Side-chain changes in a nanobody designed against a Sporosarcina cupin protein

The starting design was a 124-residue nanobody (VHH), modelled against a cupin domain-containing protein from an unclassified Sporosarcina. It sat across target strands and their adjoining loops, mainly through CDR3.

Target: MEKKSLLDYQEFDEKRFTKKNIYTKADSVAFVLNFFPGQEMPAHKHPGMNLTALAIQGNGVFTIDDQETTIMKDELIHCNGNLMIAFKNTSSEKTSIYVILNKADE

Starting design: QVQLVESGGGLVQAGGSLRLSCAASGRTSSLSDMGWFRQAPGKEREFVAAINLSGGSTYYADSVKGRFTISRDNAKNTVYLQMNSLKPEDTAVYYCAAVFVSTTDFHELLFDYWGQGTQVTVSS

This is the structural model for those sequences.
């Protein structure tokens, strides 16, 4: 059994967003993404995975296959990793997103 | 935004050599590390080698240390895998992969971009 505090993974950097790994298992990983205002994660895919993203602080905009959706604190997105995903902190406050990626069976 | 294209795969006799190339295009300035994974039939994809694009630090799986060398040409946005002393166990599809944020954990789920793969077959 492991117990972790998400606060320990909220580390921000002036030059670019950060990704702080929490755990790595054979078929799943978890991490926290941290964005100062205006920072962004470029578009990419996670083929064969399911993605769960939870805003634990702040807010911003996900772009998923060209559709924009706002995520606010305590909101969760679950989507297929075959979709193109990007994120931008469009707010004036610090934003942290907790992410789990799991291998999909089909 | 980033595309990775592998080349250089093929058929080679045991003891031989091959050099794989991976060309990156698009928003390549967003990448921190590039590397190689491989997947043999019926097996899980496994880490082979990685290189930090700014500092040049290299990392290798134990199974390939001393035989494989990863290198980079930043002017061409290309990473190379020189594979020497090849064994039938090295037969696999080799995938180029890249990450936004440097890591010392080379789990496949942590890599952000992937190529299509190139087949390497080592005959006995």
């Amino acid at each position: 059994m492991e117990k972790k505090s998400l606060l320990d993974y909220q580390e921000f950097d002036e030059k670019r967003f950060t990704k702080k790994n929490i755990y790595t298992k054979a078929d799943s990983v978890a991490f926290v993404l941290n964005f100062f205002p205006g920072q962004e994660m470029p578009a990419h895919k996670h083929p064969g995975m399911n993605l769960t993203a939870l805003a634990i602080q702040g807010n911003g905009v996900f772009t998923i296959d060209d559709q924009e959706t706002t995520i606010m604190k305590d909101e969760l997105i679950h989507c297929n990793g075959n979709l193109m995903i990007a994120f931008k902190n469009t707010s004036s406050e610090k934003t942290s997103i907790y992410v789990i990626l799991n291998k999909a069976d089909e | 935004q980033v595309q990775l294209v592998e080349s250089g795969g093929g058929l080679v006799q045991a003891g031989g050599s091959l050099r794989l190339s991976c060309a990156a295009s698009g928003r390549t300035s967003s990448l921190s590390d590039m590397g190689w994974f491989r997947q043999a039939p019926g097996k899980e994809r496994e880490f082979v080698a990685a290189i930090n694009l700014s500092g040049g630090s290299t990392y290798y799986a134990d199974s390939v240390k001393g035989r494989f060398t990863i290198s980079r040409d930043n002017a061409k946005n290309t990473v190379y895998l020189q594979m020497n002393s090849l064994k039938p166990e090295d037969t696999a599809v080799y995938y180029c992969a890249a990450v936004f944020v440097s890591t010392t954990d080379f789990h496949e789920l942590l890599f952000d971009y992937w190529g299509q793969g190139t087949q390497v077959t080592v005959s006995s």

Numbering is sequential along each chain and follows no antibody scheme. Binder F100, V101 and Y113 covered a patch spanning target F17 and M41 to H44, while binder H107, L109 and L110 gathered around target V29. Binder D112 formed a salt bridge with target K19, and binder E44 and E108 paired with target K103. All statements about binding rest on predicted structures, so structures and outcomes alike were computed, not measured.

Round 1 made the change D112->E in CDR3, where the aspartate paired with target K19. Once it was introduced, the nanobody became a tighter binder in the prediction. The glutamate kept the salt bridge and also lay against target H44, probably because its extra methylene gave it more reach. This variant became the working design.

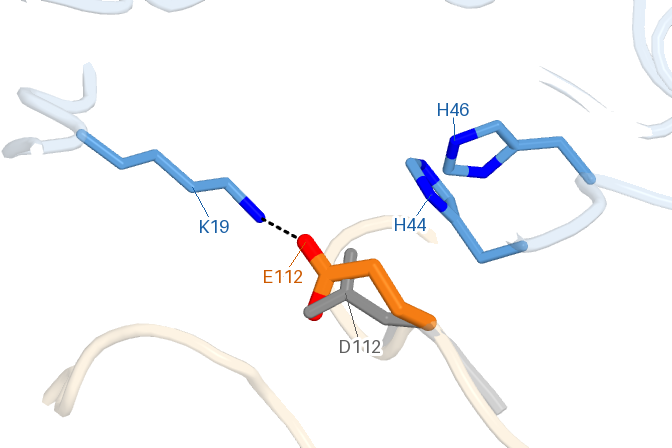
D112->E near target K19, H44 and H46, with the old side chain gray, the new one orange and target residues blue. Here and below, any dashes link polar atoms that lie close in one sampled model; the text counts only contacts that most of the models share.

Round 2 tested T104->D at a CDR3 position with no stable target contact. The change left predicted binding about the same. The aspartate also found no partner, which may explain why the added charge mattered little, and it was not adopted.

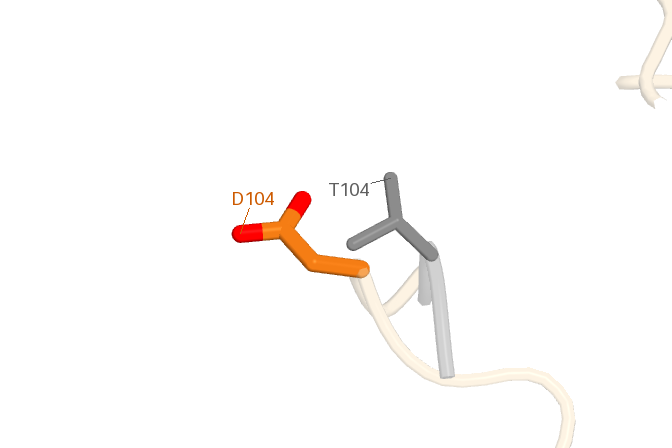
T104->D, with no target residue close enough to draw.

Round 3 tried L110->I in CDR3. The leucine lay against target N21 and V29, and its backbone hydrogen-bonded to target K19. With the change applied, computed binding went down. No reliable pose emerged, and leucine stayed. Isoleucine is the same size but branches nearer the backbone, so this site may be sensitive to shape.

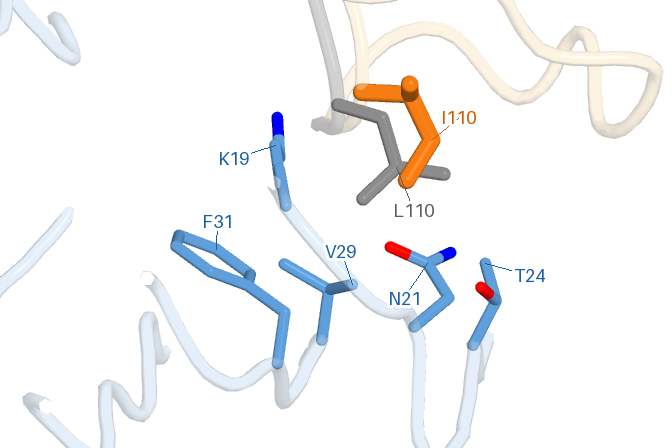
L110->I among target K19, N21, T24, V29 and F31.

Round 4 introduced D105->W in CDR3, replacing an aspartate that touched and hydrogen-bonded to target T24. Predicted binding fell. The variant could not be placed with confidence and was dropped. A bulky indole presumably could not stand in for a small hydrogen-bond acceptor.

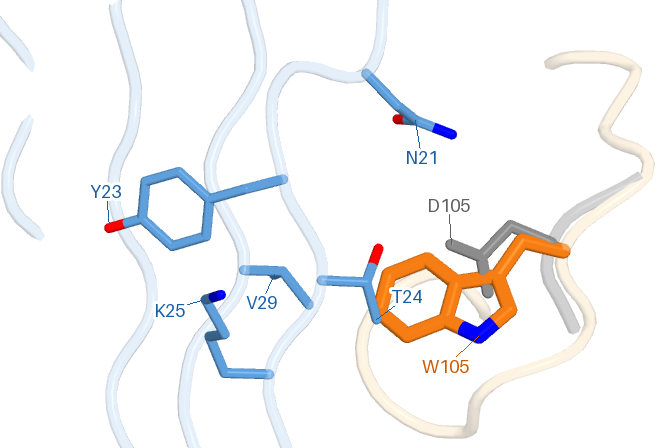
D105->W laid onto the earlier design's pose, near target N21, Y23, T24, K25 and V29.

Round 5 examined R27->K in CDR1. In the working design, the arginine formed a salt bridge with target E40 and rested on target P42. Predicted binding was preserved under the change. The lysine held neither contact steadily, suggesting that they contributed little. The working design kept arginine.

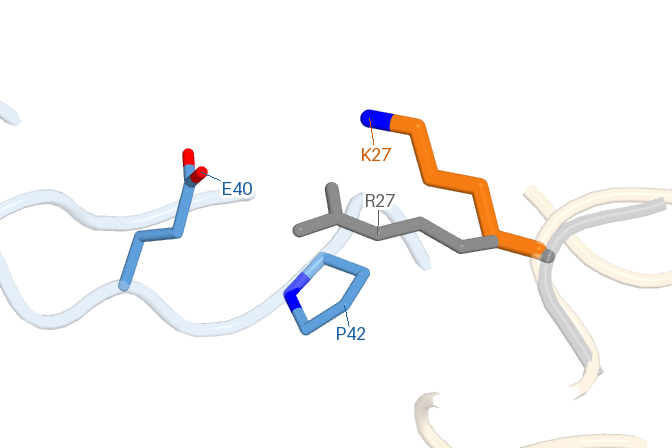
R27->K beside target E40 and P42.

Round 6 made L31->G, removing a CDR1 side chain that had no lasting contact with the target. This variant was predicted to underperform the working design. Its placement was uncertain, and it was set aside. The contacts did not explain the loss, although glycine may have loosened the loop next to binder S30, whose backbone bonded to target R16.

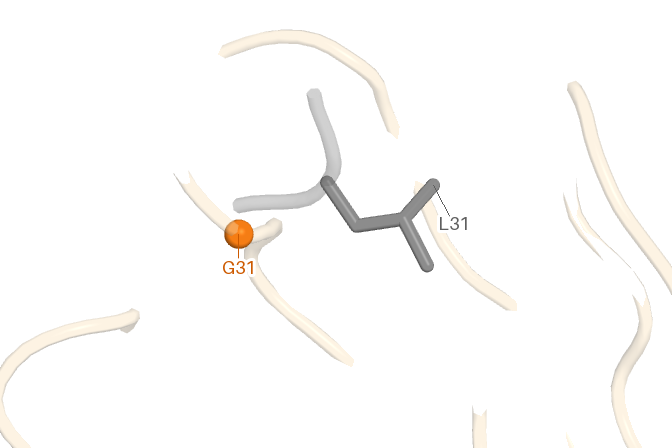
L31->G, with no target residue within drawing range.

Round 7 tested L109->P in CDR3, where the leucine nestled among target D27, S28, V29, M49 and K103. Once proline was introduced, the nanobody became a weaker binder in the model. It had no dependable pose and was discarded. Proline probably filled less of this partly nonpolar site while also constraining the backbone.

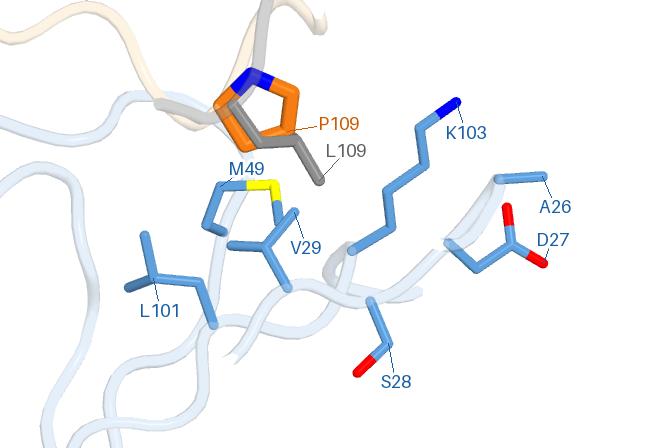
L109->P near target D27, S28, V29, M49, L101 and K103.

Round 8 tried E112->K, reversing the charge of the residue that paired with target K19 and touched target H44. The change rendered the nanobody far less adherent to the target in the prediction. No trustworthy pose was found, and glutamate stayed. The likely cause was that two like charges now occupied the place of a salt bridge.

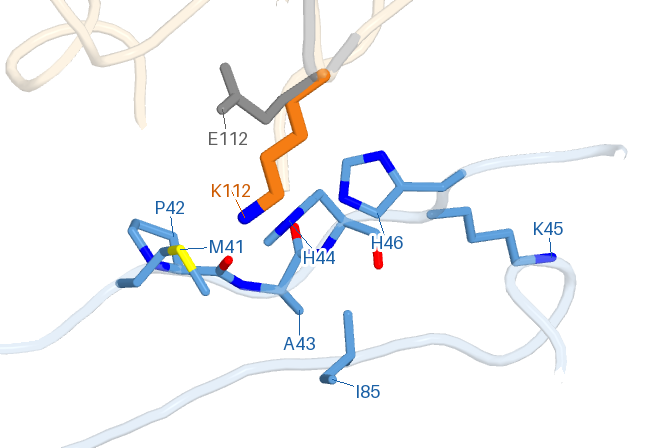
E112->K laid onto the earlier design's pose, near target residues M41 to H46 and I85.

Round 9 introduced L110->P at the leucine that contacted target N21 and V29 and made a backbone hydrogen bond to target K19. With it applied, computed binding dropped steeply. The complex was poorly defined, and the change was rejected. Proline lacks both leucine's reach and a backbone NH, so it may have disturbed packing and hydrogen bonding together.

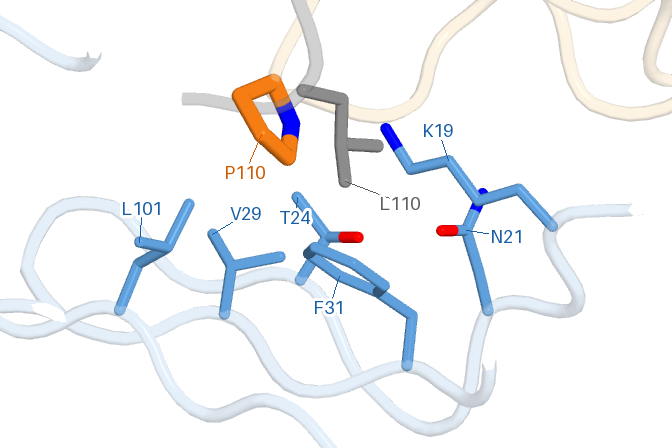
L110->P among target K19, N21, T24, V29, F31 and L101.

Round 10 examined D105->Y, again replacing the hydrogen-bond partner of target T24. Predicted binding went down. The nanobody took a different pose, with the tyrosine against target F17, M41, P42 and H44, the patch previously covered by binder F100. As with tryptophan, a large ring seemed a poor replacement beside target T24, and aspartate was retained.

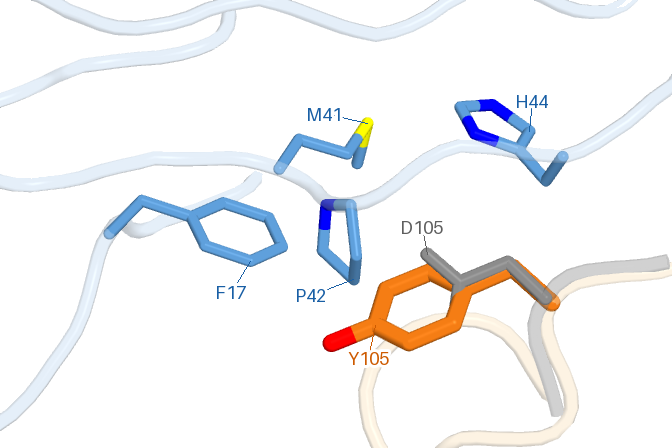
D105->Y near target F17, M41, P42 and H44, with the old binder laid onto the new pose.

Round 11 made F100->W in CDR3. The phenylalanine lay on target F17, M41, P42 and H44, and its backbone hydrogen-bonded to target R16. Predicted binding was impaired under the change. The variant lacked a convincing pose and was not kept. The site may have had too little room for the double ring.

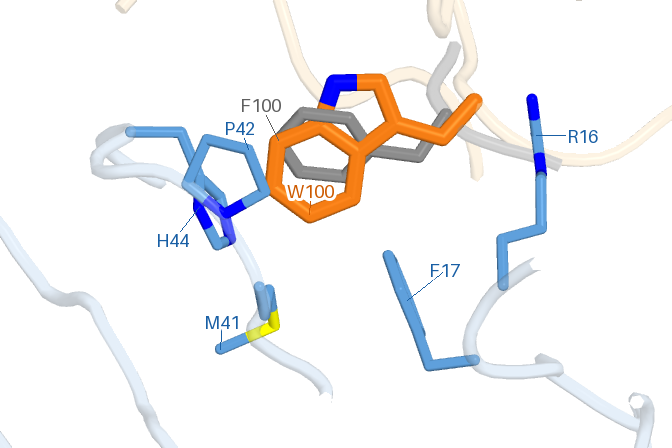
F100->W near target R16, F17, M41, P42 and H44.

Round 12 tested L109->E at the leucine bordered by target D27, S28, V29, M49 and K103. The variant was predicted to fall far short of the working design. It gave no reliable pose, and leucine stayed. Although target K103 offered a positive charge, the carboxylate would probably have been partly buried against target V29 and M49 and close to the acidic D27.

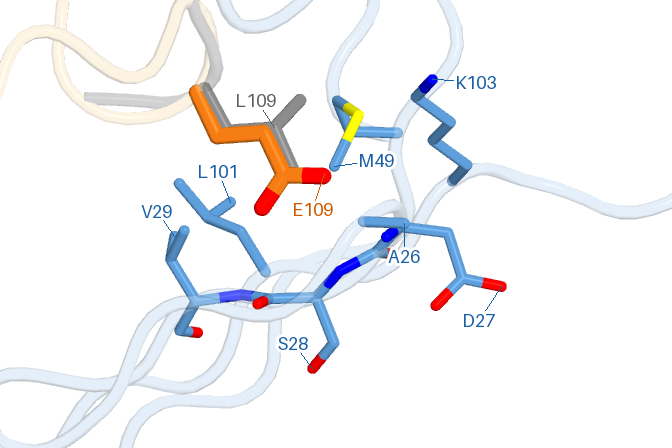
L109->E laid onto the earlier design's pose, near target D27, S28, V29, M49, L101 and K103.

Round 13 tried L110->F, putting a ring in place of the leucine on target N21 and V29. Once it was introduced, the nanobody became a weaker predicted binder. The phenylalanine kept those contacts and the backbone bond to target K19, and it also reached target T24. However, binder L109 lost touch with target D27 and K103, suggesting that the ring fitted at its neighbour's expense. The change was not adopted.

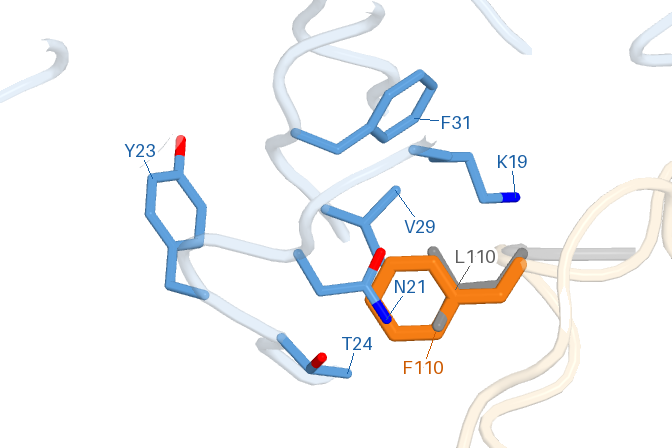
L110->F among target K19, N21, Y23, T24, V29 and F31.

Round 14 introduced H107->Y in CDR3. The histidine touched target T24 and V29 and hydrogen-bonded to the backbone of target K25 and A26. The change made the nanobody less adherent in the model. Tyrosine kept these contacts and added packing on target K25 and A26, while binder Q1 and S30 came against target A43 and P42, respectively. But binder S32 and T103 lost their respective hydrogen bonds to target R16 and N21, and binder V101 left target F17. The larger ring may have shifted the nanobody, and histidine was kept.

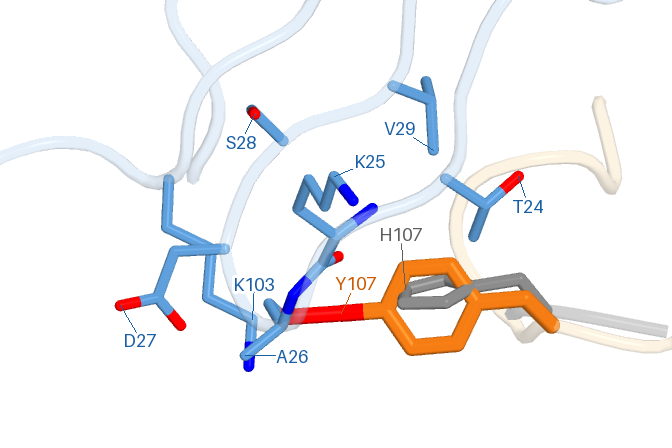
H107->Y beside target residues T24 to V29 and K103.

Round 15 examined F100->L, replacing the ring that covered target F17, M41, P42 and H44. With the change applied, computed binding went up. Leucine gave up target H44 but kept the other three contacts and the backbone bond to target R16. A smaller, more flexible nonpolar group may have seated more comfortably, with binder E112 and Y113 still covering target H44. This variant became the working design.

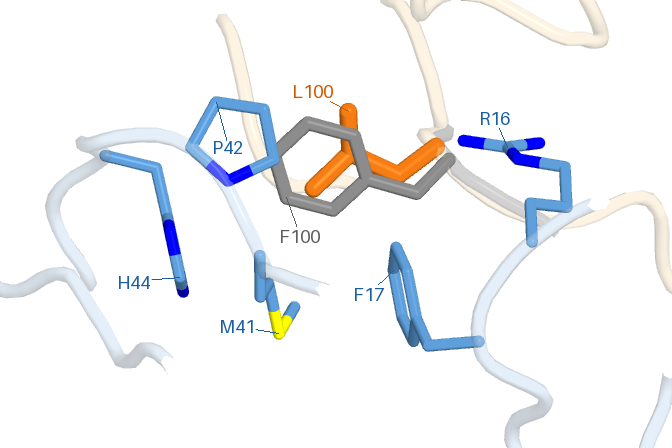
F100->L near target R16, F17, M41, P42 and H44.

Round 16 made L100->Y at the leucine now resting on target F17, M41 and P42. Predicted binding fell sharply. No pose could be assigned with confidence, and leucine remained. All three aromatic residues had now fared worse than leucine, pointing to limited space, and the hydroxyl may also have suited this nonpolar patch poorly.

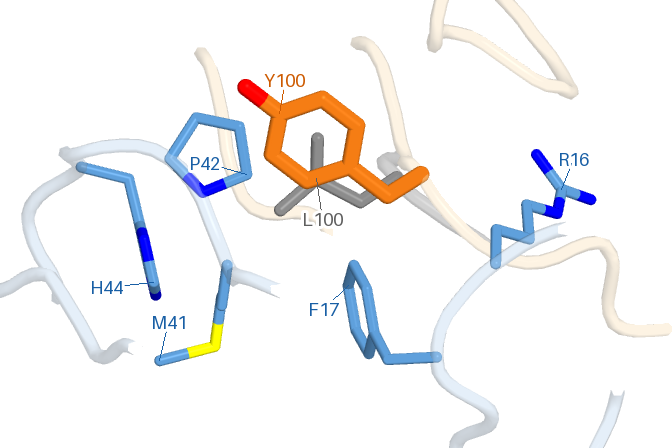
L100->Y near target R16, F17, M41, P42 and H44.

Round 17 tested E112->N. The glutamate paired with target K19 and by now touched both target M41 and H44. Predicted binding was severely impaired under the change. The variant had no well-defined pose and was dropped. Asparagine is close in size to the original aspartate but neutral, so the negative charge appeared to be the main requirement, with length a further benefit.

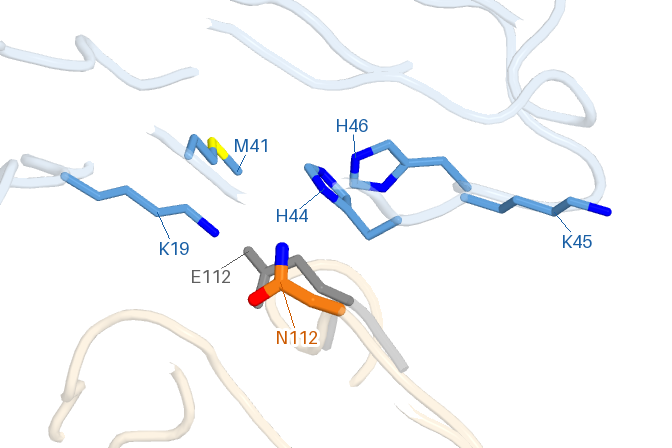
E112->N near target K19, M41, H44, K45 and H46.

Round 18 tried Y113->W in CDR3, where the tyrosine lay against target A43 and H44 and hydrogen-bonded to the backbone of target A43. The variant was predicted to bind far less well than the working design. Its pose was unreliable, and tyrosine stayed. Tryptophan is bulkier and lacks the hydroxyl, so it probably could not reproduce that combination of packing and bonding.

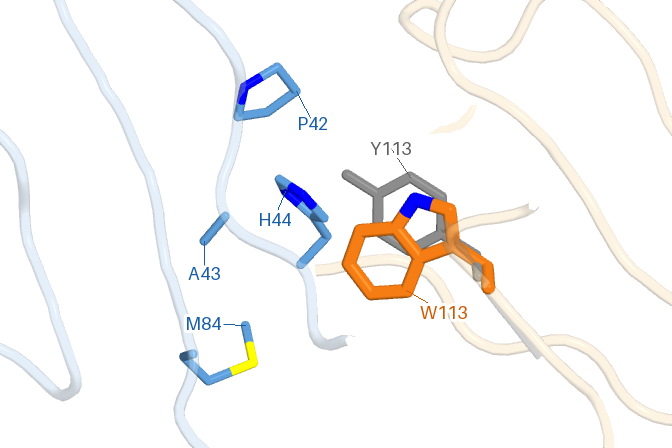
Y113->W near target P42, A43, H44 and M84.

Round 19 introduced H107->N. At this stage the histidine touched target T24 and bonded to the backbone of target K25 and A26. Once asparagine was in place, the nanobody became a far tighter binder in the prediction. The new residue kept the contact with target T24 and the bond to target K25 but lost the bond to target A26, while binder L110 gained contact with target T24. The contacts alone did not explain so large a gain. Given the result with tyrosine, a smaller polar group may have let CDR3 settle closer. The change was carried forward.

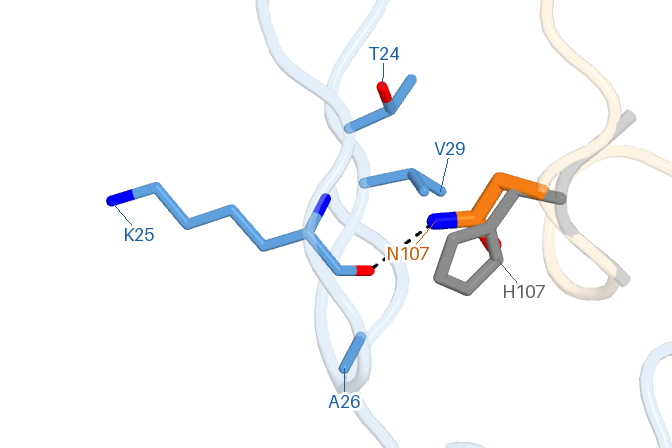
H107->N beside target T24, K25, A26 and V29.

The best design overall therefore carried D112->E + F100->L + H107->N. It had a confidently modelled interface and was predicted to bind far better than the start.

Final design: QVQLVESGGGLVQAGGSLRLSCAASGRTSSLSDMGWFRQAPGKEREFVAAINLSGGSTYYADSVKGRFTISRDNAKNTVYLQMNSLKPEDTAVYYCAAVLVSTTDFNELLFEYWGQGTQVTVSS

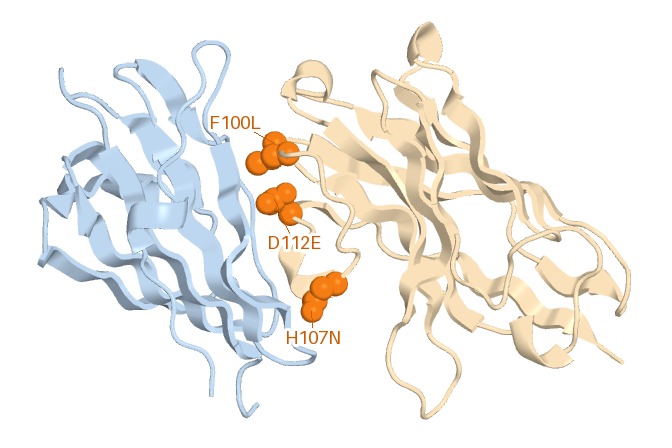
The whole final complex, with the target pale blue, the binder pale orange and side chains that differ from the start as orange spheres.

For this target, the predictions favored an interface carried by CDR3, with leucine at three binder positions: 100 on target F17, M41 and P42; 109 on target V29, M49 and their neighbours; and 110 on target N21, T24, V29 and F31. They favored an acid at binder 112 to meet target K19, preferably glutamate, and tyrosine at binder 113 against target A43 and H44. Around target T24 and K25, they favored small hydrogen-bonding residues, aspartate at binder 105 and asparagine at 107. The salt bridges from binder E44 and E108 to target K103 persisted but were not tested, while binder positions 27 and 104 each tolerated the one change tried.

The predictions argued against larger aromatic side chains at binder 100, 105, 107, 110 and 113, even where they added local contacts. They also disfavored proline at binder 109 or 110, isoleucine at 110, an acid at 109, a neutral or positive residue at 112, and glycine at 31. Overall, they favored compact side chains that matched the shape and charge of each site over added bulk.